Target: the HTH-type transcriptional regulator ImmR from Clostridium, possibly a single domain of it.

Target sequence: MNNINYIDIGKRIKAERERNGLTREKFSELVSISPTYLSQIELGQRHPSLPTTIKIASTLHISLDFLVYGERALNVNKDDLIDIINHAHEKDLYVLKEILTAILPSVKY

Starting antibody Fv, with VH and VL each numbered sequentially: VH: EVQLVESGGGLVQPGGSLRLSCAASGFTFSSGEMHWVRQAPGKGLEWVASIRISPGFTSYADSVKGRFTISADTSKNTAYLQMNSLRAEDTAVYYCARVAGRSGYYSGYYYYFAYWGQGTLVTVSS VL: DIQMTQSPSSLSASVGDRVTITCRASQSIDYRLAWYQQKPGKAPKLLIYSANNLQSGVPSRFSGSRSGTDFTLTISSLQPEDFATYYCQQSFSRYTFGQGTKVEIK

Folding the sequences together gives this model.
Amino acid sequence: MNNINYIDIGKRIKAERERNGLTREKFSELVSISPTYLSQIELGQRHPSLPTTIKIASTLHISLDFLVYGERALNVNKDDLIDIINHAHEKDLYVLKEILTAILPSVKY
Amino acid sequence: EVQLVESGGGLVQPGGSLRLSCAASGFTFSSGEMHWVRQAPGKGLEWVASIRISPGFTSYADSVKGRFTISADTSKNTAYLQMNSLRAEDTAVYYCARVAGRSGYYSGYYYYFAYWGQGTLVTVSS
Amino acid sequence: DIQMTQSPSSLSASVGDRVTITCRASQSIDYRLAWYQQKPGKAPKLLIYSANNLQSGVPSRFSGSRSGTDFTLTISSLQPEDFATYYCQQSFSRYTFGQGTKVEIK
């Protein structure tokens, strides 16, 4: 279960958007992307950047593990996430820190 | 301990209106979702509506969309189901439900109803 | 909408029997399936979440499994308190319940 399936990621985004009662128009406004780009993401035709993916996940209140790998996020490990962070541009690290700091405290065990 | 208590059920004529309440305690009300699930007498379970309390996103089953409105009052830790244009097929026990607030990024919560109220009966008949 | 076809609609069994209930999704739902037990006059009780994870406080004789879009609830040795109605529920796209399976005393 190491393969990333962008069609399945798009299906999960669409399903979670609809669970929250959000149209493509409304959701694209909330995540600051065009409705056309959102439609392409939901169809698996475009691969969102890490910042866009984090914004989608936070707006839908779902984990990155679920978004990328689905309910069985058993194969996602910390090293994969660390690799994404390590290859991010330095200006983007500050944005990533702010986003993660805002999201992680709201997750409860 | 988590508690959910429904109220407001009763007998109503077709075309009438009724408001159900779900008083909640034992968890941080504003940080999650509340759901309504109904069960017609002798029948199975049917999801009706959900609210993500912050920022107030709502969704509805097709069978009730346009007639029912889910809402929440965080000052009272209470969710509501406003039911308008009631029909005989809306006759059911109405449960409020909440997903478990378990570990976030790495386990499946928010997607199963761990907590249920006792239910309140709504009867729609002439 | 995703349809959940649950079978059988009812079954009769004796204490000690192995009981298997199946639920088929009309499309892929990943592992987003829960099983509930409901006794007459009571609210449903969550047994299994994420297809195969046992909810806290649920006896280990209950188990869940997945094969593609087919999901199974198994009770390895039926007990008197297990006579109830069981429902599956998908949560991939909103929420849909199966029709229920009534487990009765033979």

All structures and binding outcomes here are computed predictions, not measurements.

## Trial 1: CDR-H3

Problem: Would you expect VH Y109L/Y111I to help this binder engage the target?

Solution: No, it should hinder engagement, and the starting design stays. VH Y111 lies against target E16 and R19 and hydrogen-bonds to E16, while VH Y109 has no stable contact. The variant cannot be placed reliably. Isoleucine lacks both ring and hydroxyl, making Y111I the likelier cause, though the edits are not separated.

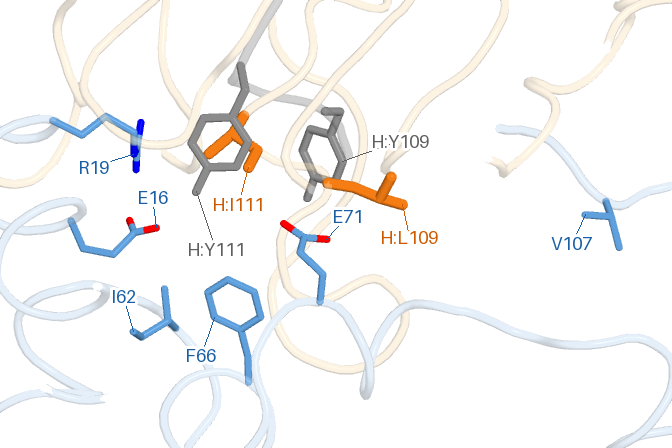
VH Y109L/Y111I near target E16, R19 and F66, with old side chains gray, new ones orange and target residues blue. Here and below, any dashes link polar atoms that lie close in one sampled model; the text counts only contacts that most of the models share.

## Trial 2: CDR-H3

Problem: What happens to affinity when VH S103Y is introduced?

Solution: Predicted affinity holds about steady, and the edit is dropped. Neither serine nor tyrosine keeps contact with the target. The binder resettles and VH Y112 hydrogen-bonds to target E71, without evident benefit.

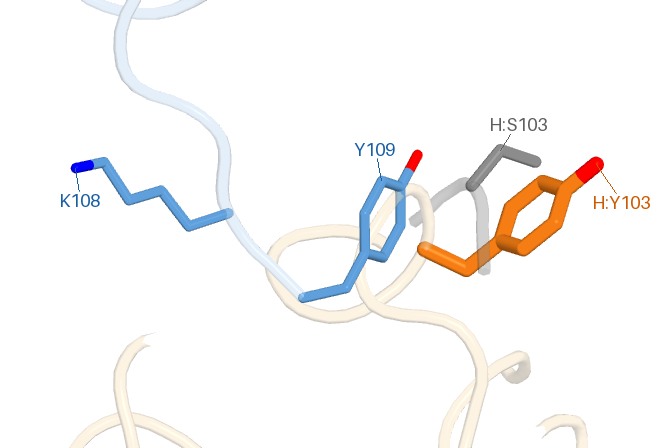
VH S103Y with target K108 and Y109.

## Trial 3: CDR-H2

Problem: In short, what is the expected effect of VH R52P on binding?

Solution: It is expected to diminish binding greatly, and is discarded. The arginine rests against target H61 and hydrogen-bonds to it; with proline, no dependable complex emerges. Proline cannot donate a hydrogen bond and may also distort the loop.

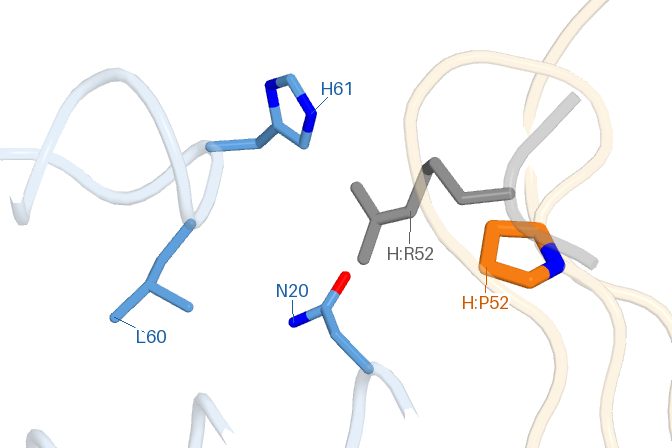
VH R52P with target N20, L60 and H61.

## Trial 4: CDR-L1

Problem: How does VL Y31T alter recognition of the target?

Solution: Predicted recognition is essentially unchanged, so tyrosine stays. Its packing against target E71 gives way to a threonine hydrogen bond with the same residue, and a shift brings VH Y109 against target L74. The exchange appears to be even.

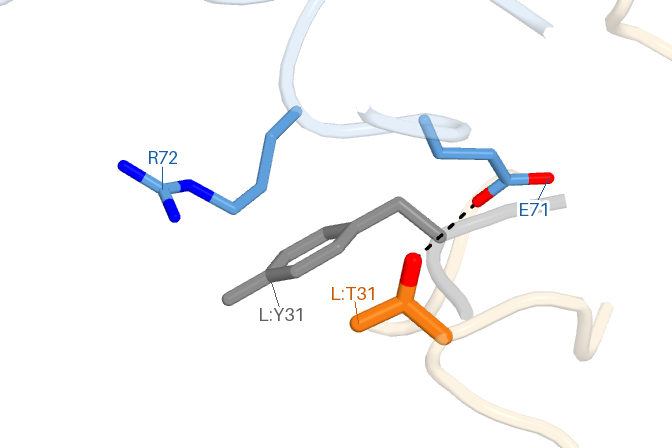
VL Y31T with target E71 and R72.

## Trial 5: CDR-L3

Problem: How is binding affected by VL S93E?

Solution: Very negatively, by prediction, and the edit is dropped. The serine only grazes target A15, E18 and R19, yet glutamate leaves the binder's placement uncertain. A longer, acidic side chain may crowd this helix or repel target E18.

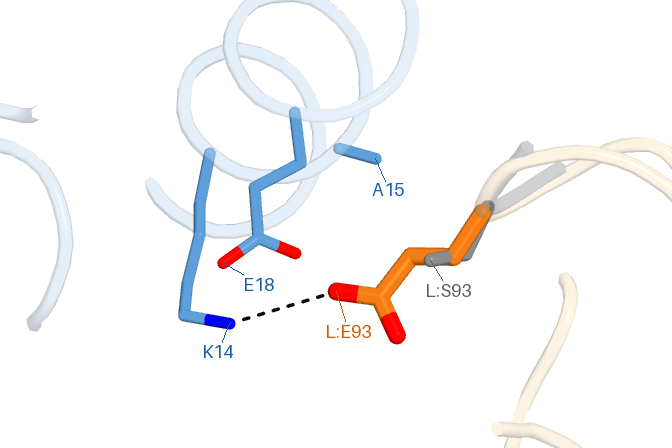
VL S93E with target K14, A15 and E18.

## Trial 6: CDR-H1

Problem: Would you expect VH E33W to help engagement?

Solution: Yes, it should help, and this becomes the best design so far. The glutamate has no lasting contact, whereas tryptophan lies against target R19 and N20 as the binder adjusts. Its broad ring probably supplies a good surface for the flat groups of arginine and asparagine.

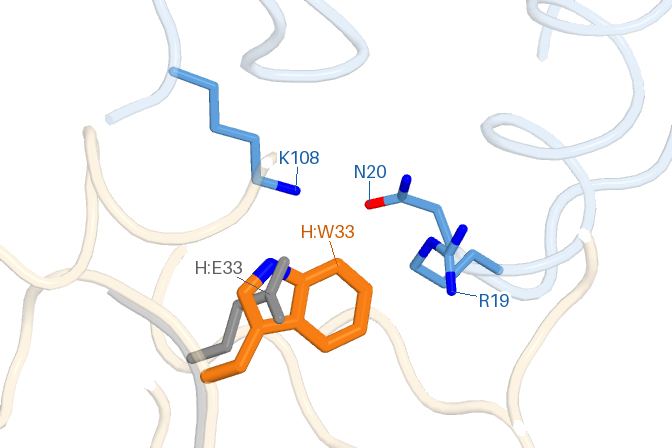
VH E33W with target R19, N20 and K108.

## Trial 7: CDR-H2 and CDR-H3

Problem: What happens to affinity with VH F57M/Y110V?

Solution: Predicted affinity falls, and neither edit is kept. VH F57 covers target N20, L22 and L30, but methionine misses L30. Valine gives up the contact of VH Y110 with target E71. In the altered pose, VH R52 loses a hydrogen bond to the target T59 backbone and VL Y31 leaves target R72. Either lost ring could be responsible.

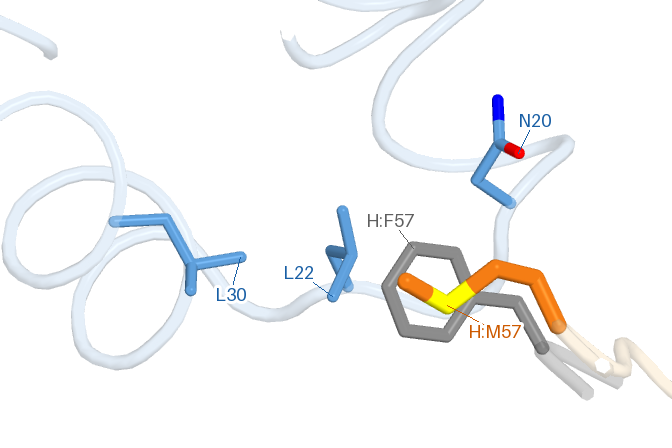
VH F57M with target N20, L22 and L30.

## Trial 8: CDR-L2 and CDR-L3

Problem: Briefly, what should VL Q55A/S91D do to binding?

Solution: The pair is expected to enhance binding, and joins VH E33W in the best design so far. VL position 55 stays off the target, and VL position 91 keeps its backbone hydrogen bond to target R19. The binder moves, bringing VH Y105 against target V107, while VL D30 loses a salt bridge to target R12 and VL F92 leaves target K11 and A15.

These contacts do not explain the gain. An aspartate near target R19 may be electrostatically favorable, but neither edit is tested alone.

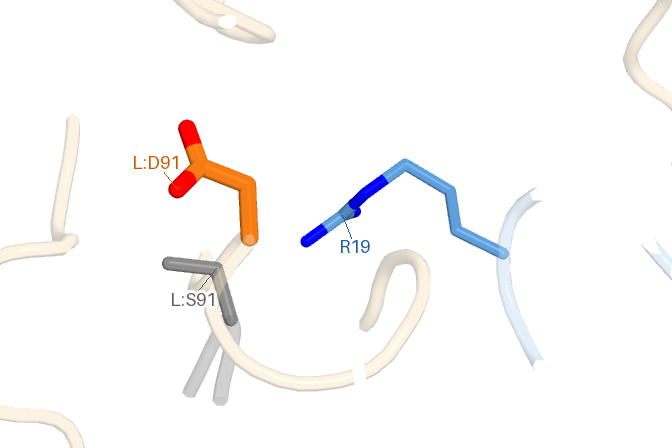
VL S91D with target R19.

## Trial 9: CDR-H2 and CDR-L3

Problem: How does VH S59V with VL R94Y alter recognition?

Solution: Predicted recognition worsens sharply, and both are discarded. VH S59 hydrogen-bonds to the backbone of target R19, and VL R94 bonds to that residue through its own backbone. The variant finds no convincing placement. Valine removes a hydroxyl and tyrosine may disturb CDR-L3, but their shares are unknown.

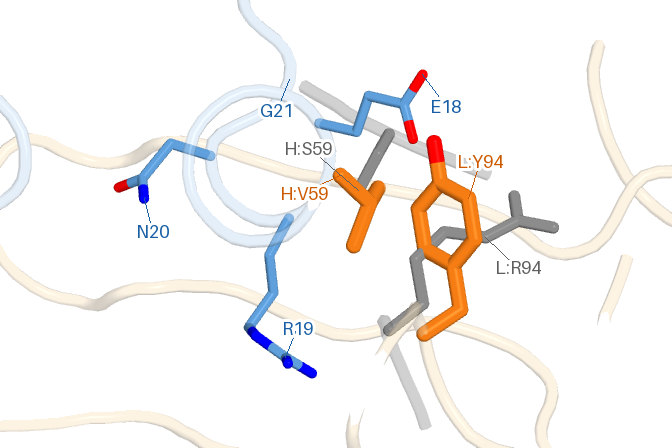
VH S59V and VL R94Y with target E18, R19, N20 and G21.

## Trial 10: CDR-L1

Problem: How is binding affected by VL D30E?

Solution: Positively, by prediction, and the edit enters the best design so far. Aspartate now only brushes target R12 and E71, whereas glutamate restores the salt bridge to R12, probably because its extra carbon extends its reach. As the binder resettles, VL F92 returns to target K11 and VH Y105 leaves target V107.

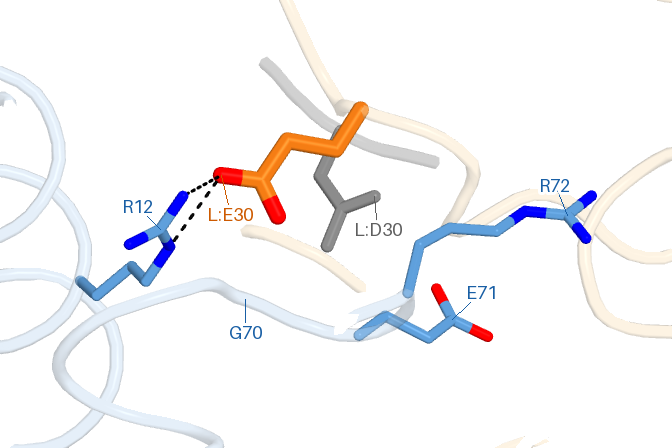
VL D30E with target R12, G70, E71 and R72.

## Trial 11: CDR-H1

Problem: Would you expect VH G32P to help engagement?

Solution: No, predicted engagement seems unaffected, and glycine stays. It makes no consistent contact, and proline merely skims target H61 in a shifted pose, apparently too lightly to matter.

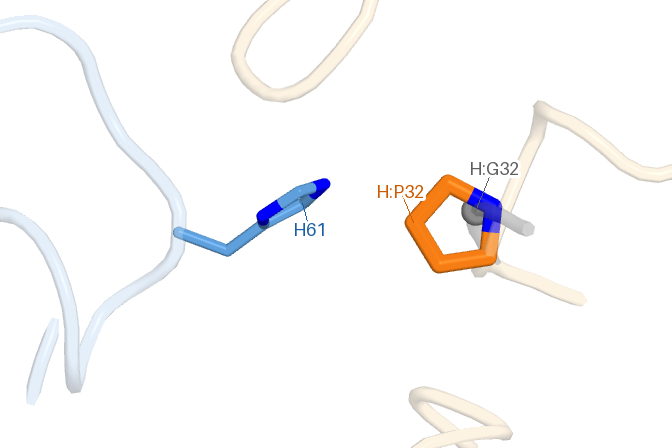
VH G32P with target H61, the old binder laid onto the new pose.

## Trial 12: CDR-H1 and CDR-L2

Problem: What happens to affinity when VH W33T and VL A55N are introduced?

Solution: Predicted affinity falls, so both are dropped. Threonine gives up the tryptophan's contacts with target R19 and N20, while VL position 55 remains off the target. The binder shifts and VH R52 settles against target H61. Since tryptophan helps on its own in trial 6, its loss is the likely cause.

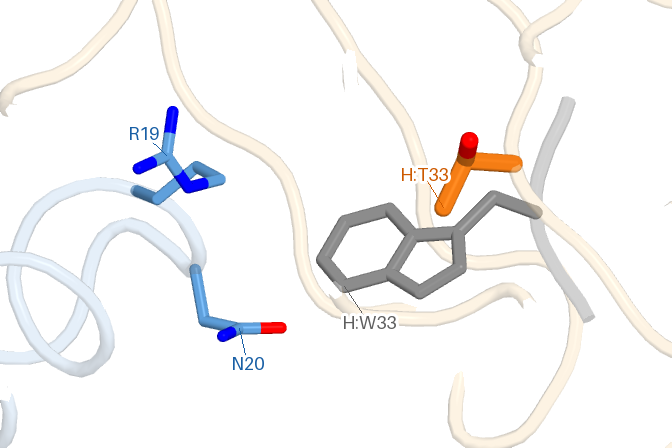
VH W33T with target R19 and N20.

## Trial 13: CDR-L1

Problem: What is the expected effect of VL Y31L?

Solution: It is expected to have little effect, and is not kept. The tyrosine now lies against target R72, while leucine just grazes target E71. With threonine also neutral in trial 4, the ring seems dispensable.

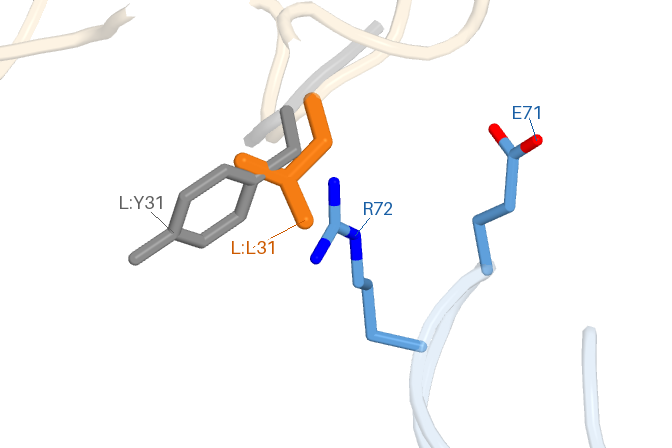
VL Y31L with target E71 and R72.

## Trial 14: CDR-H2

Problem: How does VH S59I alter recognition?

Solution: Predicted recognition worsens, and serine stays. Isoleucine touches target R19 but cannot make serine's hydrogen bond to its backbone. VL Y95 loses contact with R19, and VH R52 trades its bond to the target T59 backbone for packing against target H61. Together with the valine variant in trial 9, this suggests a need for a small polar side chain.

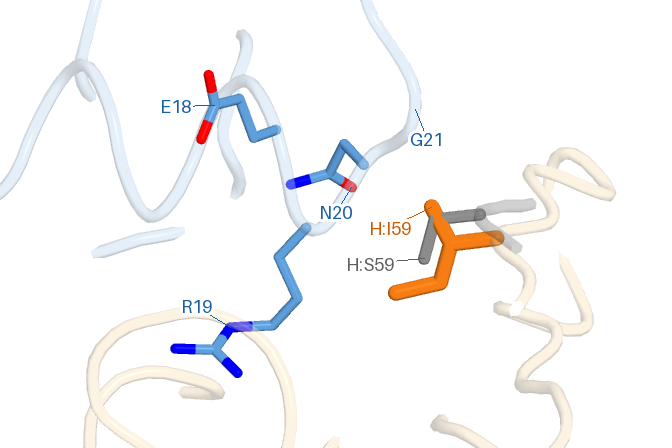
VH S59I with target E18, R19, N20 and G21.

## Trial 15: CDR-H3 and CDR-L2

Problem: How is binding affected by VH Y109M with VL N52T?

Solution: Hardly at all, by prediction, and neither is kept. VH Y109 touches target F66, whereas methionine, in a shifted pose, reaches target I62, S63, F66 and L74. Threonine loses the hydrogen bond from VL N52 to target R72. Gain and loss may cancel, or both may be minor.

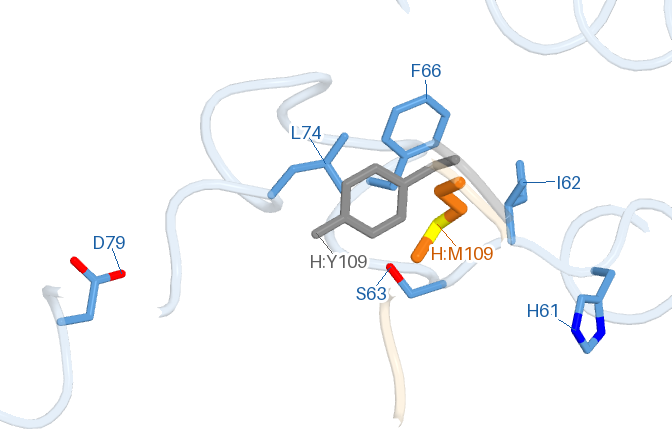
VH Y109M with target H61, I62, S63, F66, L74 and D79.

## What the target wants

The best design overall carries VH E33W and VL D30E/Q55A/S91D. It is predicted to bind far better than the start, with a confidently modelled interface.

Final sequence: VH: EVQLVESGGGLVQPGGSLRLSCAASGFTFSSGWMHWVRQAPGKGLEWVASIRISPGFTSYADSVKGRFTISADTSKNTAYLQMNSLRAEDTAVYYCARVAGRSGYYSGYYYYFAYWGQGTLVTVSS VL: DIQMTQSPSSLSASVGDRVTITCRASQSIEYRLAWYQQKPGKAPKLLIYSANNLASGVPSRFSGSRSGTDFTLTISSLQPEDFATYYCQQDFSRYTFGQGTKVEIK

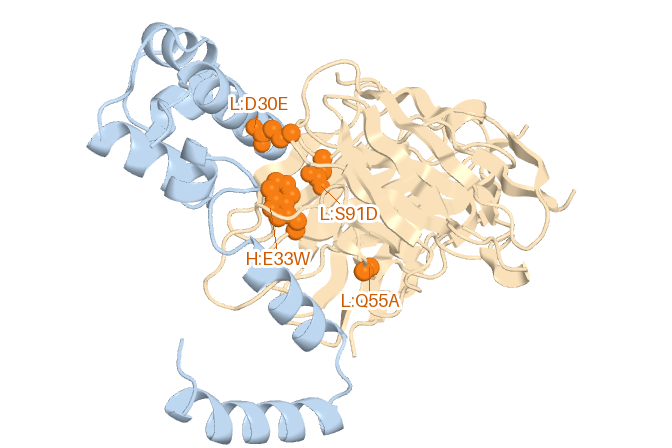
The final complex, with the target pale blue, the binder pale orange and side chains that differ from the start as orange spheres.

The predictions favor a binder that surrounds target R19. Aromatic rings at VH W33, VH Y111 and VL Y95 lie against it, a small hydroxyl at VH S59 bonds to its backbone, and the backbones of VL D91, F92 and R94 add further hydrogen bonds.

On one flank, the models favor a ring at VH F57 against target N20 and L22, and a long hydrogen-bond donor at VH R52 for target N20 and the T59 and L60 backbones. On the other, charges pair up: VL E30 reaches target R12, and VL R32, never varied here, bridges target E16 and E71.

VL position 31 and VH positions 32 and 103 tolerate the edits tried, without predicted gain. The predictions argue against proline at VH 52, branched hydrophobic residues at VH 59 and glutamate at VL 93. Less certainly, because those edits come in pairs, they also discourage removing the rings at VH 33, 57 and 111.